Q: An isoleucine flanked by two glycines marks one loop of the site on this target, an SsgA family sporulation and cell division regulator from Streptomyces. The binder is a 67-residue minibinder.

Target: MSPLLEFPLQARLVTPPATRRIPALLCYDRHDPLAVRAVFPAPPELEAPDTVWIFGRELLEVGLHAPAGIGDVHVRPCGPDRTAVELHAPEGMALIEFGTLELRRFLWRSYALVPQGQEHHNLGLDQDLTELLRRPLQG

Starting binder: SMTLEEELYEKLKEDLPKSVAKYIVMIAMEETEEEALIKVTKYLYEQGFGRNVSMARKLVEEYFRKR

Predicted complex (target, then binder):
Amino acid sequence: MSPLLEFPLQARLVTPPATRRIPALLCYDRHDPLAVRAVFPAPPELEAPDTVWIFGRELLEVGLHAPAGIGDVHVRPCGPDRTAVELHAPEGMALIEFGTLELRRFLWRSYALVPQGQEHHNLGLDQDLTELLRRPLQG
Amino acid sequence: SMTLEEELYEKLKEDLPKSVAKYIVMIAMEETEEEALIKVTKYLYEQGFGRNVSMARKLVEEYFRKR
């Protein structure tokens, strides 16, 4: 729990013929450092679980600048300040739009937990880096 | 009878495109288990197959156990 970034934001669901604003939560966990999760809350009156999509942090980063992804999650720019996330499921595709600046802010906060390119390090064990570096080469 | 590589491929393609499944088998054949799991995990996340990562990792681990 404590190593978790939770970033609430508003998204726009574009499912023809409807378009509507929906709440979303972007999550990053330093213990799963290659992945991000988009969580879409179920309405409270429905006793249903939230919808969760897992995809790559790098997929999101690349998708801010150019179309990315060939699987269930595709990310692409869709205007000067908007980013589209396509969620492909058996019943069809859902198109979700986010503000690009908000996605950039989420990514920057995630990079403070695990820097881009350092996902393969055991960074949970490195969160006391100053303490580790103070331990001399005694070992 | 199928080879271990053919078994891995057949299980992967149940949920992944054939080209993706073949690529994962190639990684498993060419790398150590540790490197294969890293490369497969990173590849699947980067391509938008995040929900398949857990299954793919399990299948690759099984392949290495039998090899």
């Amino acid at each position: 729990m404590s190593p978790l970034l939770e970033f609430p934001l508003q998204a726009r669901l574009v499912t023809p013929p409807a378009t509507r604003r929906i709440p979303a939560l972007l999550c990053y966990d330093r213990h799963d450092p290659l992945a991000v999760r988009a969580v879409f809350p179920a309405p409270p009156e429905l006793e249903a679980p939230d919808t969760v999509w897992i995809f790559g942090r790098e997929l999101l980063e690349v998708g801010l600048h150019a179309p990315a992804g060939i699987g269930d999650v595709h990310v692409r720019p869709c205007g000067p300040d908007r980013t589209a996330v396509e969620l492909h499921a058996p019943e069809g595709m859902a198109l979700i739009e986010f503000g690009t600046l908000e996605l950039r802010r989420f990514l920057w906060r995630s990079y403070a937990l695990v820097p881009q390119g350092q996902e393969h390090h055991n960074l949970g064990l490195d969160q006391d880096l100053t303490e580790l570096l103070r331990r001399p080469l005694q070992g | 009878s199928m080879t271990l590589e053919e078994e891995l491929y057949e299980k992967l393609k149940e949920d992944l495109p054939k080209s993706v499944a073949k690529y994962i088998v190639m990684i498993a054949m060419e790398e150590t288990e540790e490197e294969a799991l890293i490369k497969v995990t990173k590849y699947l996340y980067e391509q938008g197959f995040g929900r398949n990562v857990s299954m793919a990792r399990k299948l690759v681990e099984e392949y290495f156990r039998k090899r």

How do the two meet?

A: The structures are computed, and every statement about binding is inferred from them, with nothing measured. Binder Y45, in helix 3, lies against target L34, A35, I54, F55 and G56, and forms a backbone hydrogen bond with G56. Binder Q47 and G48 pair their backbones with target I70 through V73, while binder F49 rests on I70 and G71.

Q: Round one is V20E, in helix 2, where the valine grazes target I70. What happens?

A: Predicted affinity is higher, and this becomes the working design. The glutamate also just grazes I70, so the contacts don't explain the gain.

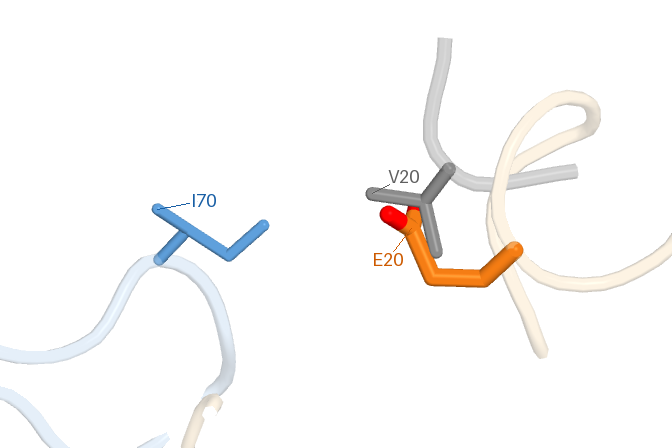
V20E beside target I70, with the old side chain gray, the new one orange and the target blue. The close-ups each come from a single predicted structure, whose polar contacts are dashed; the text counts only contacts that most of the models share.

Q: Binder K42, in helix 3, brushes target L34. How does K42W fare?

A: It lowers predicted affinity, so lysine stays. The tryptophan meets target L34, L129 and L133, and the binder shifts, its E31, E34 and E35 reaching target R135, L125 and L132 respectively. Accommodating the ring may force a poorer overall fit despite the added contacts.

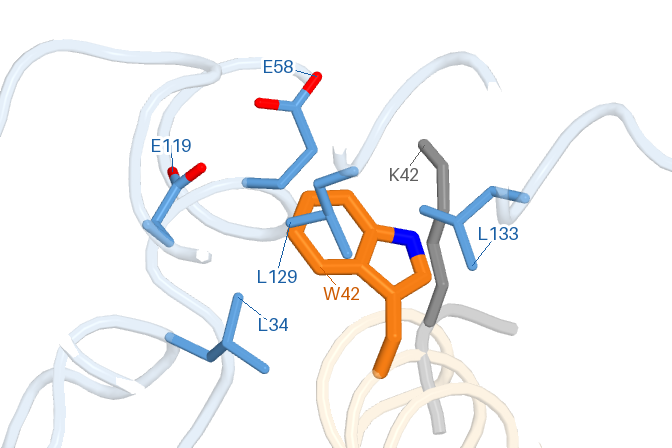
K42W with target L34, E58, E119, L129 and L133.

Q: What about E46P, replacing a helix 3 glutamate that rests against target E58?

A: Predicted affinity is far lower, and no reliable bound arrangement emerges. Proline lacks a backbone NH and probably distorts the helix beside binder Y45.

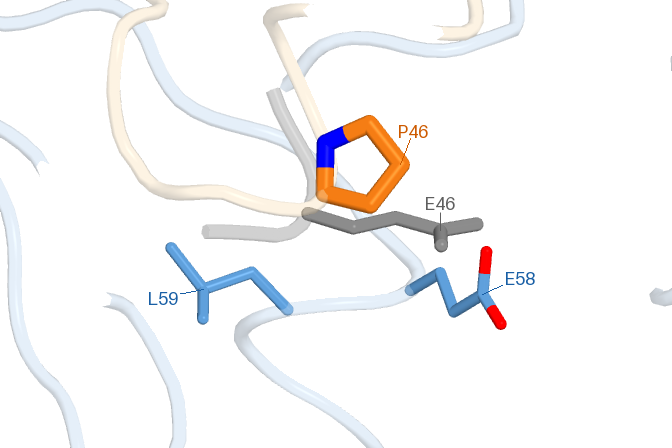
E46P near target E58 and L59.

Q: Binder E20 has only that light contact with target I70. What does E20F do?

A: It gives much lower predicted affinity. The ring settles on I70 and binder R51 bonds to the backbone of target H88. However, binder Q47 stops packing against I70, and Y45 loses a hydrogen bond it makes to target D32 in the working design. The ring may be unsettling the central contacts.

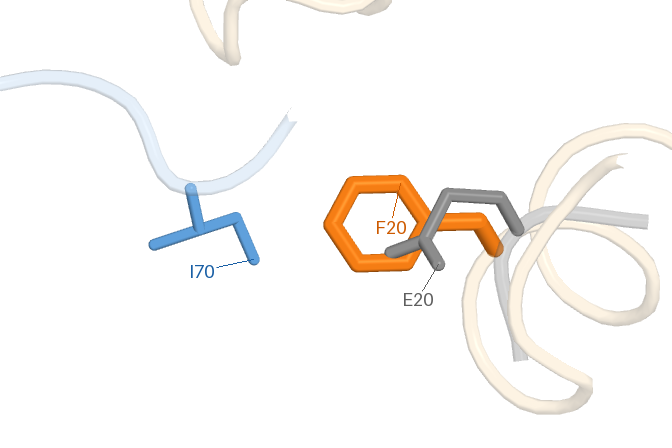
E20F beside target I70.

Q: E46K reverses the charge lying against target E58. With what result?

A: Predicted affinity is lower. The lysine keeps the contact and adds a salt bridge to E58, which looks attractive and leaves the loss unexplained.

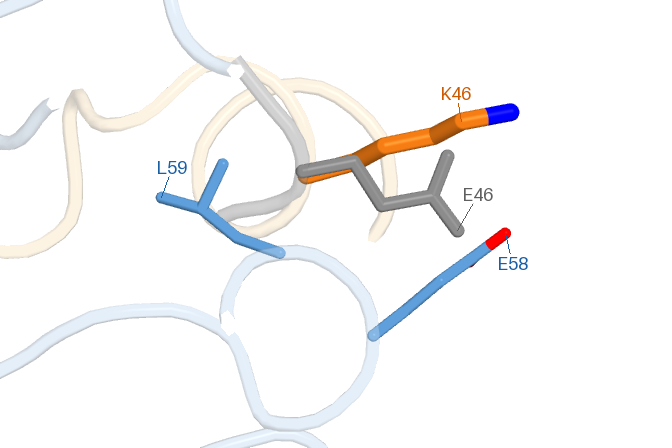
E46K with target E58 and L59.

Q: Binder R57, in helix 4, has no persistent contact with the target. And R57H?

A: Predicted affinity is about the same, and the substitution is not kept. Histidine finds no lasting partner either, which likely explains the indifference.

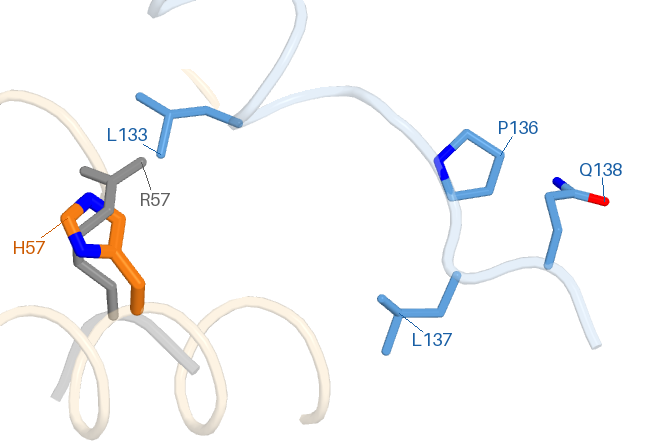
R57H with target L133, P136, L137 and Q138.

Q: Binder G50 begins helix 4, skimming target I54 and F55. What follows from G50K?

A: Far lower predicted affinity, with no dependable placement of the binder. There is probably too little room for a long side chain against that target strand.

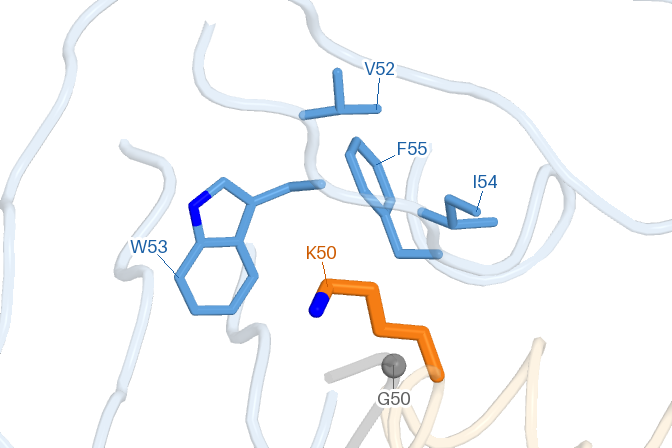
G50K beside target V52, W53, I54 and F55.

Q: Binder I38, in helix 3, makes no consistent target contact. How does I38F turn out?

A: Predicted affinity is higher, so F38 joins E20 in the working design. The ring lies against target L34, E119 and H120. Binder E35 also gains a hydrogen bond to H120, and K42 sits more fully on L34. Phenylalanine seems to span a gap that isoleucine cannot.

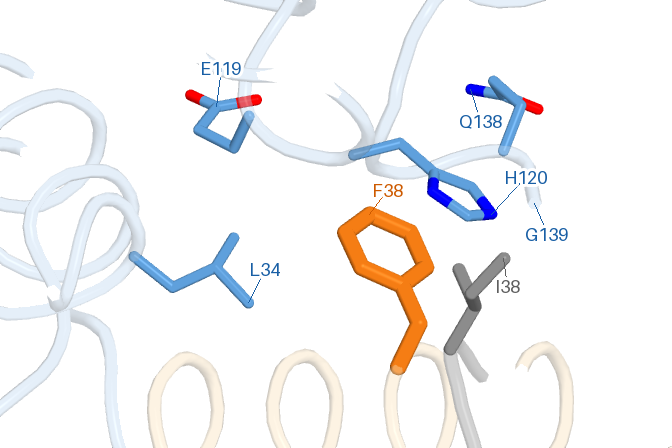
I38F with target L34, E119, H120, Q138 and G139.

Q: Binder G48, in the loop after helix 3, makes backbone hydrogen bonds with target D72 and V73. What about G48N?

A: Predicted affinity drops sharply, and no convincing complex forms. Glycine permits close approach and backbone angles that other residues find costly, and this pairing may need either.

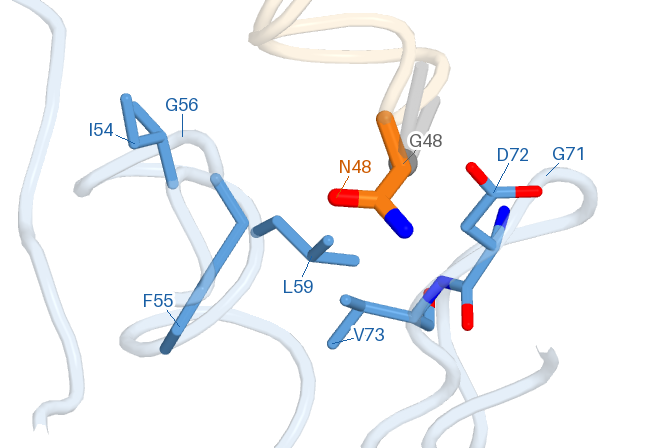
G48N among target I54, F55, G56, L59, G71, D72 and V73.

Q: In helix 4, binder R51 leans on target D72 and forms a salt bridge with it. What does R51S give?

A: Lower predicted affinity. Serine hydrogen bonds to D72, but that apparently cannot replace arginine's charge and long contact surface.

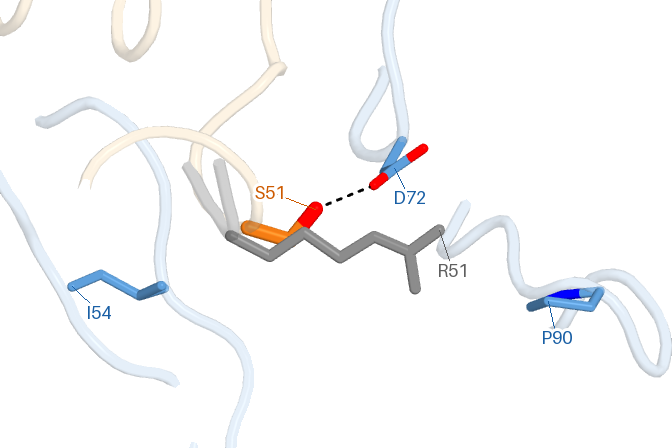
R51S with target I54, D72 and P90.

Q: G48I puts a hydrophobic residue at the glycine paired with target D72 and V73. How does it do?

A: Predicted affinity is far lower, and the binder has no well-defined position. Branched isoleucine restricts the backbone and adds bulk, both plausible obstacles to the pairing.

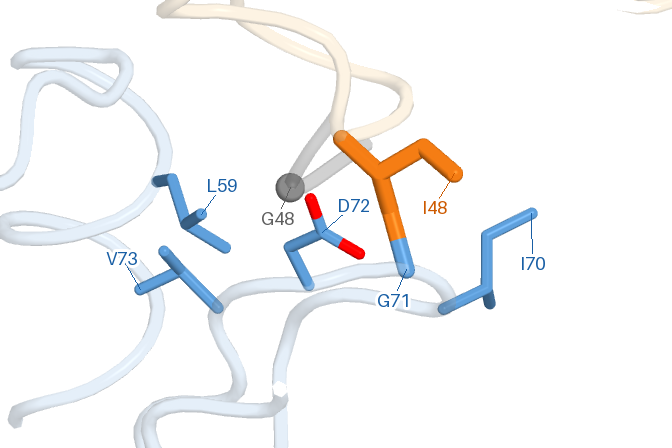
G48I with target L59, I70, G71, D72 and V73.

Q: Binder Y45 bonds to target D32 and G56 and covers the patch around L34, A35, I54 and F55. What comes of Y45D?

A: A large fall in predicted affinity, without a trustworthy bound structure. Aspartate is too small to cover that mostly nonpolar patch, and its charge may be repelled by target D32.

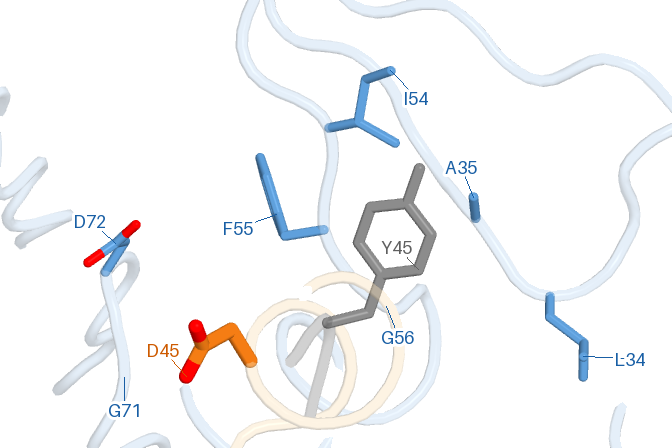
Y45D with target L34, A35, I54, F55 and G56.

Q: Binder N52, in helix 4, only just reaches target D72. And N52Y?

A: Predicted affinity hardly moves, so asparagine remains. Tyrosine lies against D72 and hydrogen bonds to it, perhaps gaining no more than it costs to displace water there.

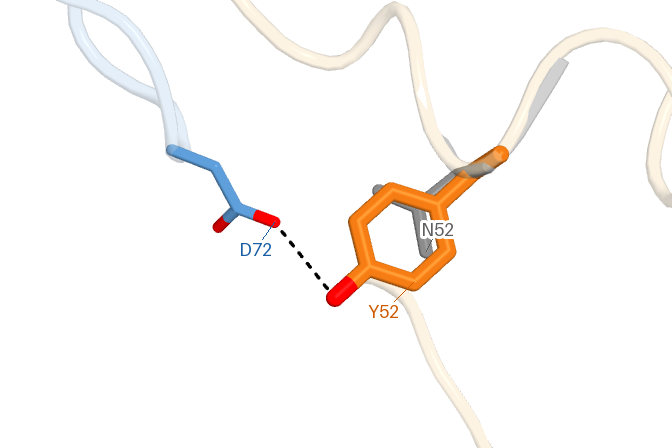
N52Y beside target D72.

Q: Binder K42 now rests on target L34. What does K42R change?

A: Predicted affinity is essentially level, and lysine is retained. Arginine makes the same contact, suggesting that either flexible, positive side chain fits where tryptophan moves the binder.

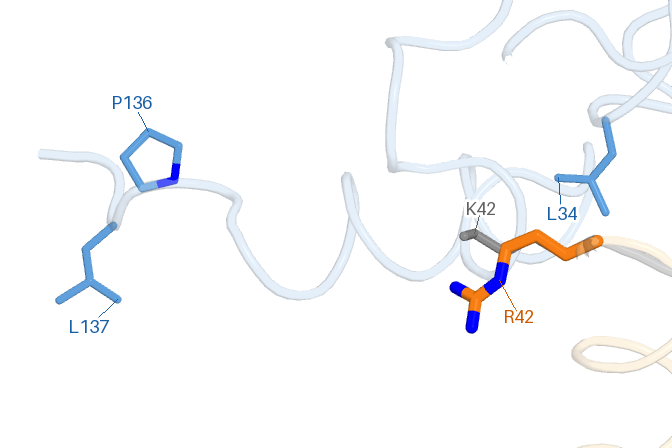
K42R with target L34, P136 and L137.

Q: Y45W swaps the ring that covers the target's L34 and F55 patch and bonds to D32. How does that round go?

A: Predicted affinity is much lower. Tryptophan touches the same patch and keeps the backbone bond to G56, but loses the bond to D32. Tyrosine's hydroxyl, its size or both probably matter.

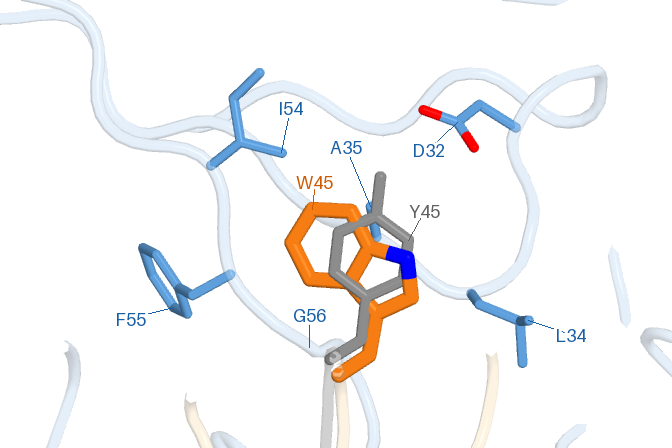
Y45W with target D32, L34, A35, I54, F55 and G56.

Q: Binder F38 contacts target L34, E119 and H120. What happens with F38T?

A: Predicted affinity falls steeply. Threonine holds no stable contact, binder E35 loses its bond to H120, and K42 no longer packs against L34. This reversal suggests that the ring supports its neighbours' contacts too.

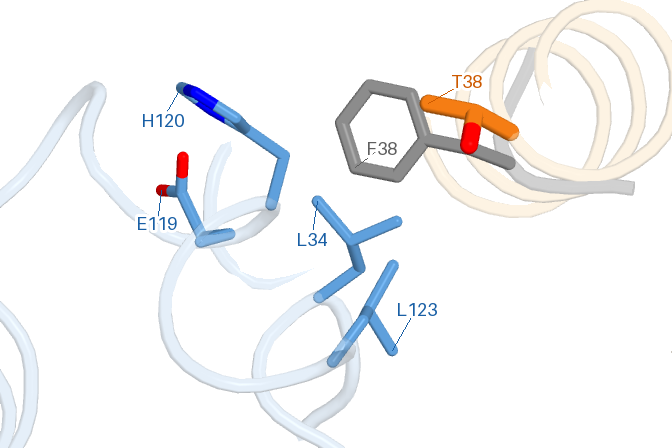
F38T with target L34, E119, H120 and L123.

Q: G48S adds a small side chain where the binder's backbone pairs with target D72 and V73. What is the effect?

A: Predicted affinity is far lower, with no credible docked arrangement. Since serine fares like asparagine and isoleucine, the position seems to need glycine itself.

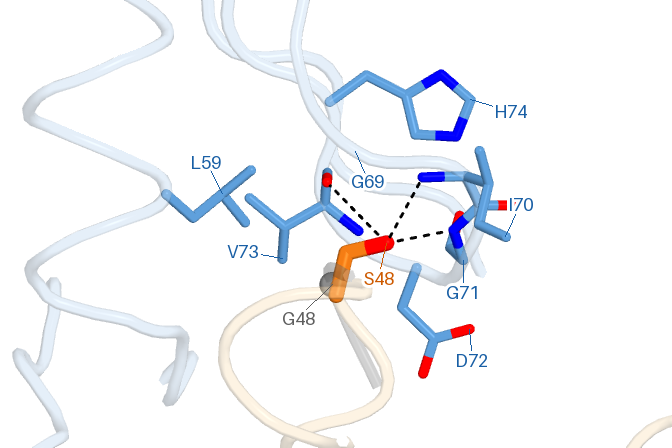
G48S with target L59 and G69 through H74.

Q: Which design comes out best overall?

A: The one carrying V20E/I38F. Its predicted affinity is far higher than the starting binder's, and its interface is modelled with confidence.

Final binder: SMTLEEELYEKLKEDLPKSEAKYIVMIAMEETEEEALFKVTKYLYEQGFGRNVSMARKLVEEYFRKR

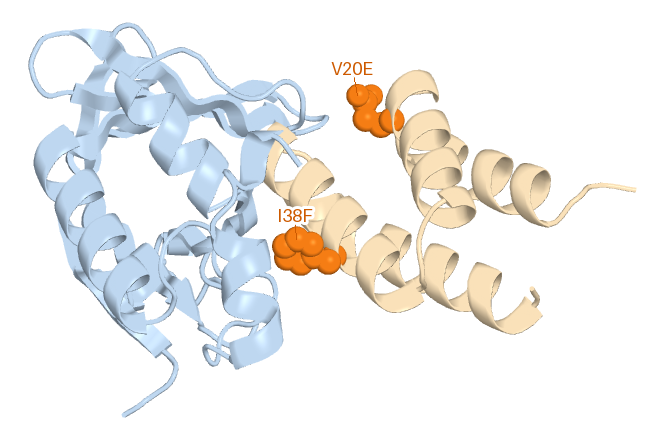
The final complex, with the target pale blue, the binder pale orange and the V20E/I38F side chains as orange spheres.

Q: So what does this target want from a binder?

A: The predictions favor tyrosine at binder position 45, covering the nonpolar patch and bonding to target D32, and glycine at 48, where the binder's loop pairs with the backbone of target I70 through V73. They favor phenylalanine at 38 to reach target L34, E119 and H120, and arginine at 51 opposite target D72. Glutamate does best among the residues tried at binder positions 20 and 46, for unclear reasons, while lysine and arginine serve about equally at 42.

They disfavor side chains at binder position 48, lysine in place of G50, proline at 46, and large rings at 20 or 42. Added contacts alone are a poor guide, since several substitutions gain them while predicted affinity stays level or falls.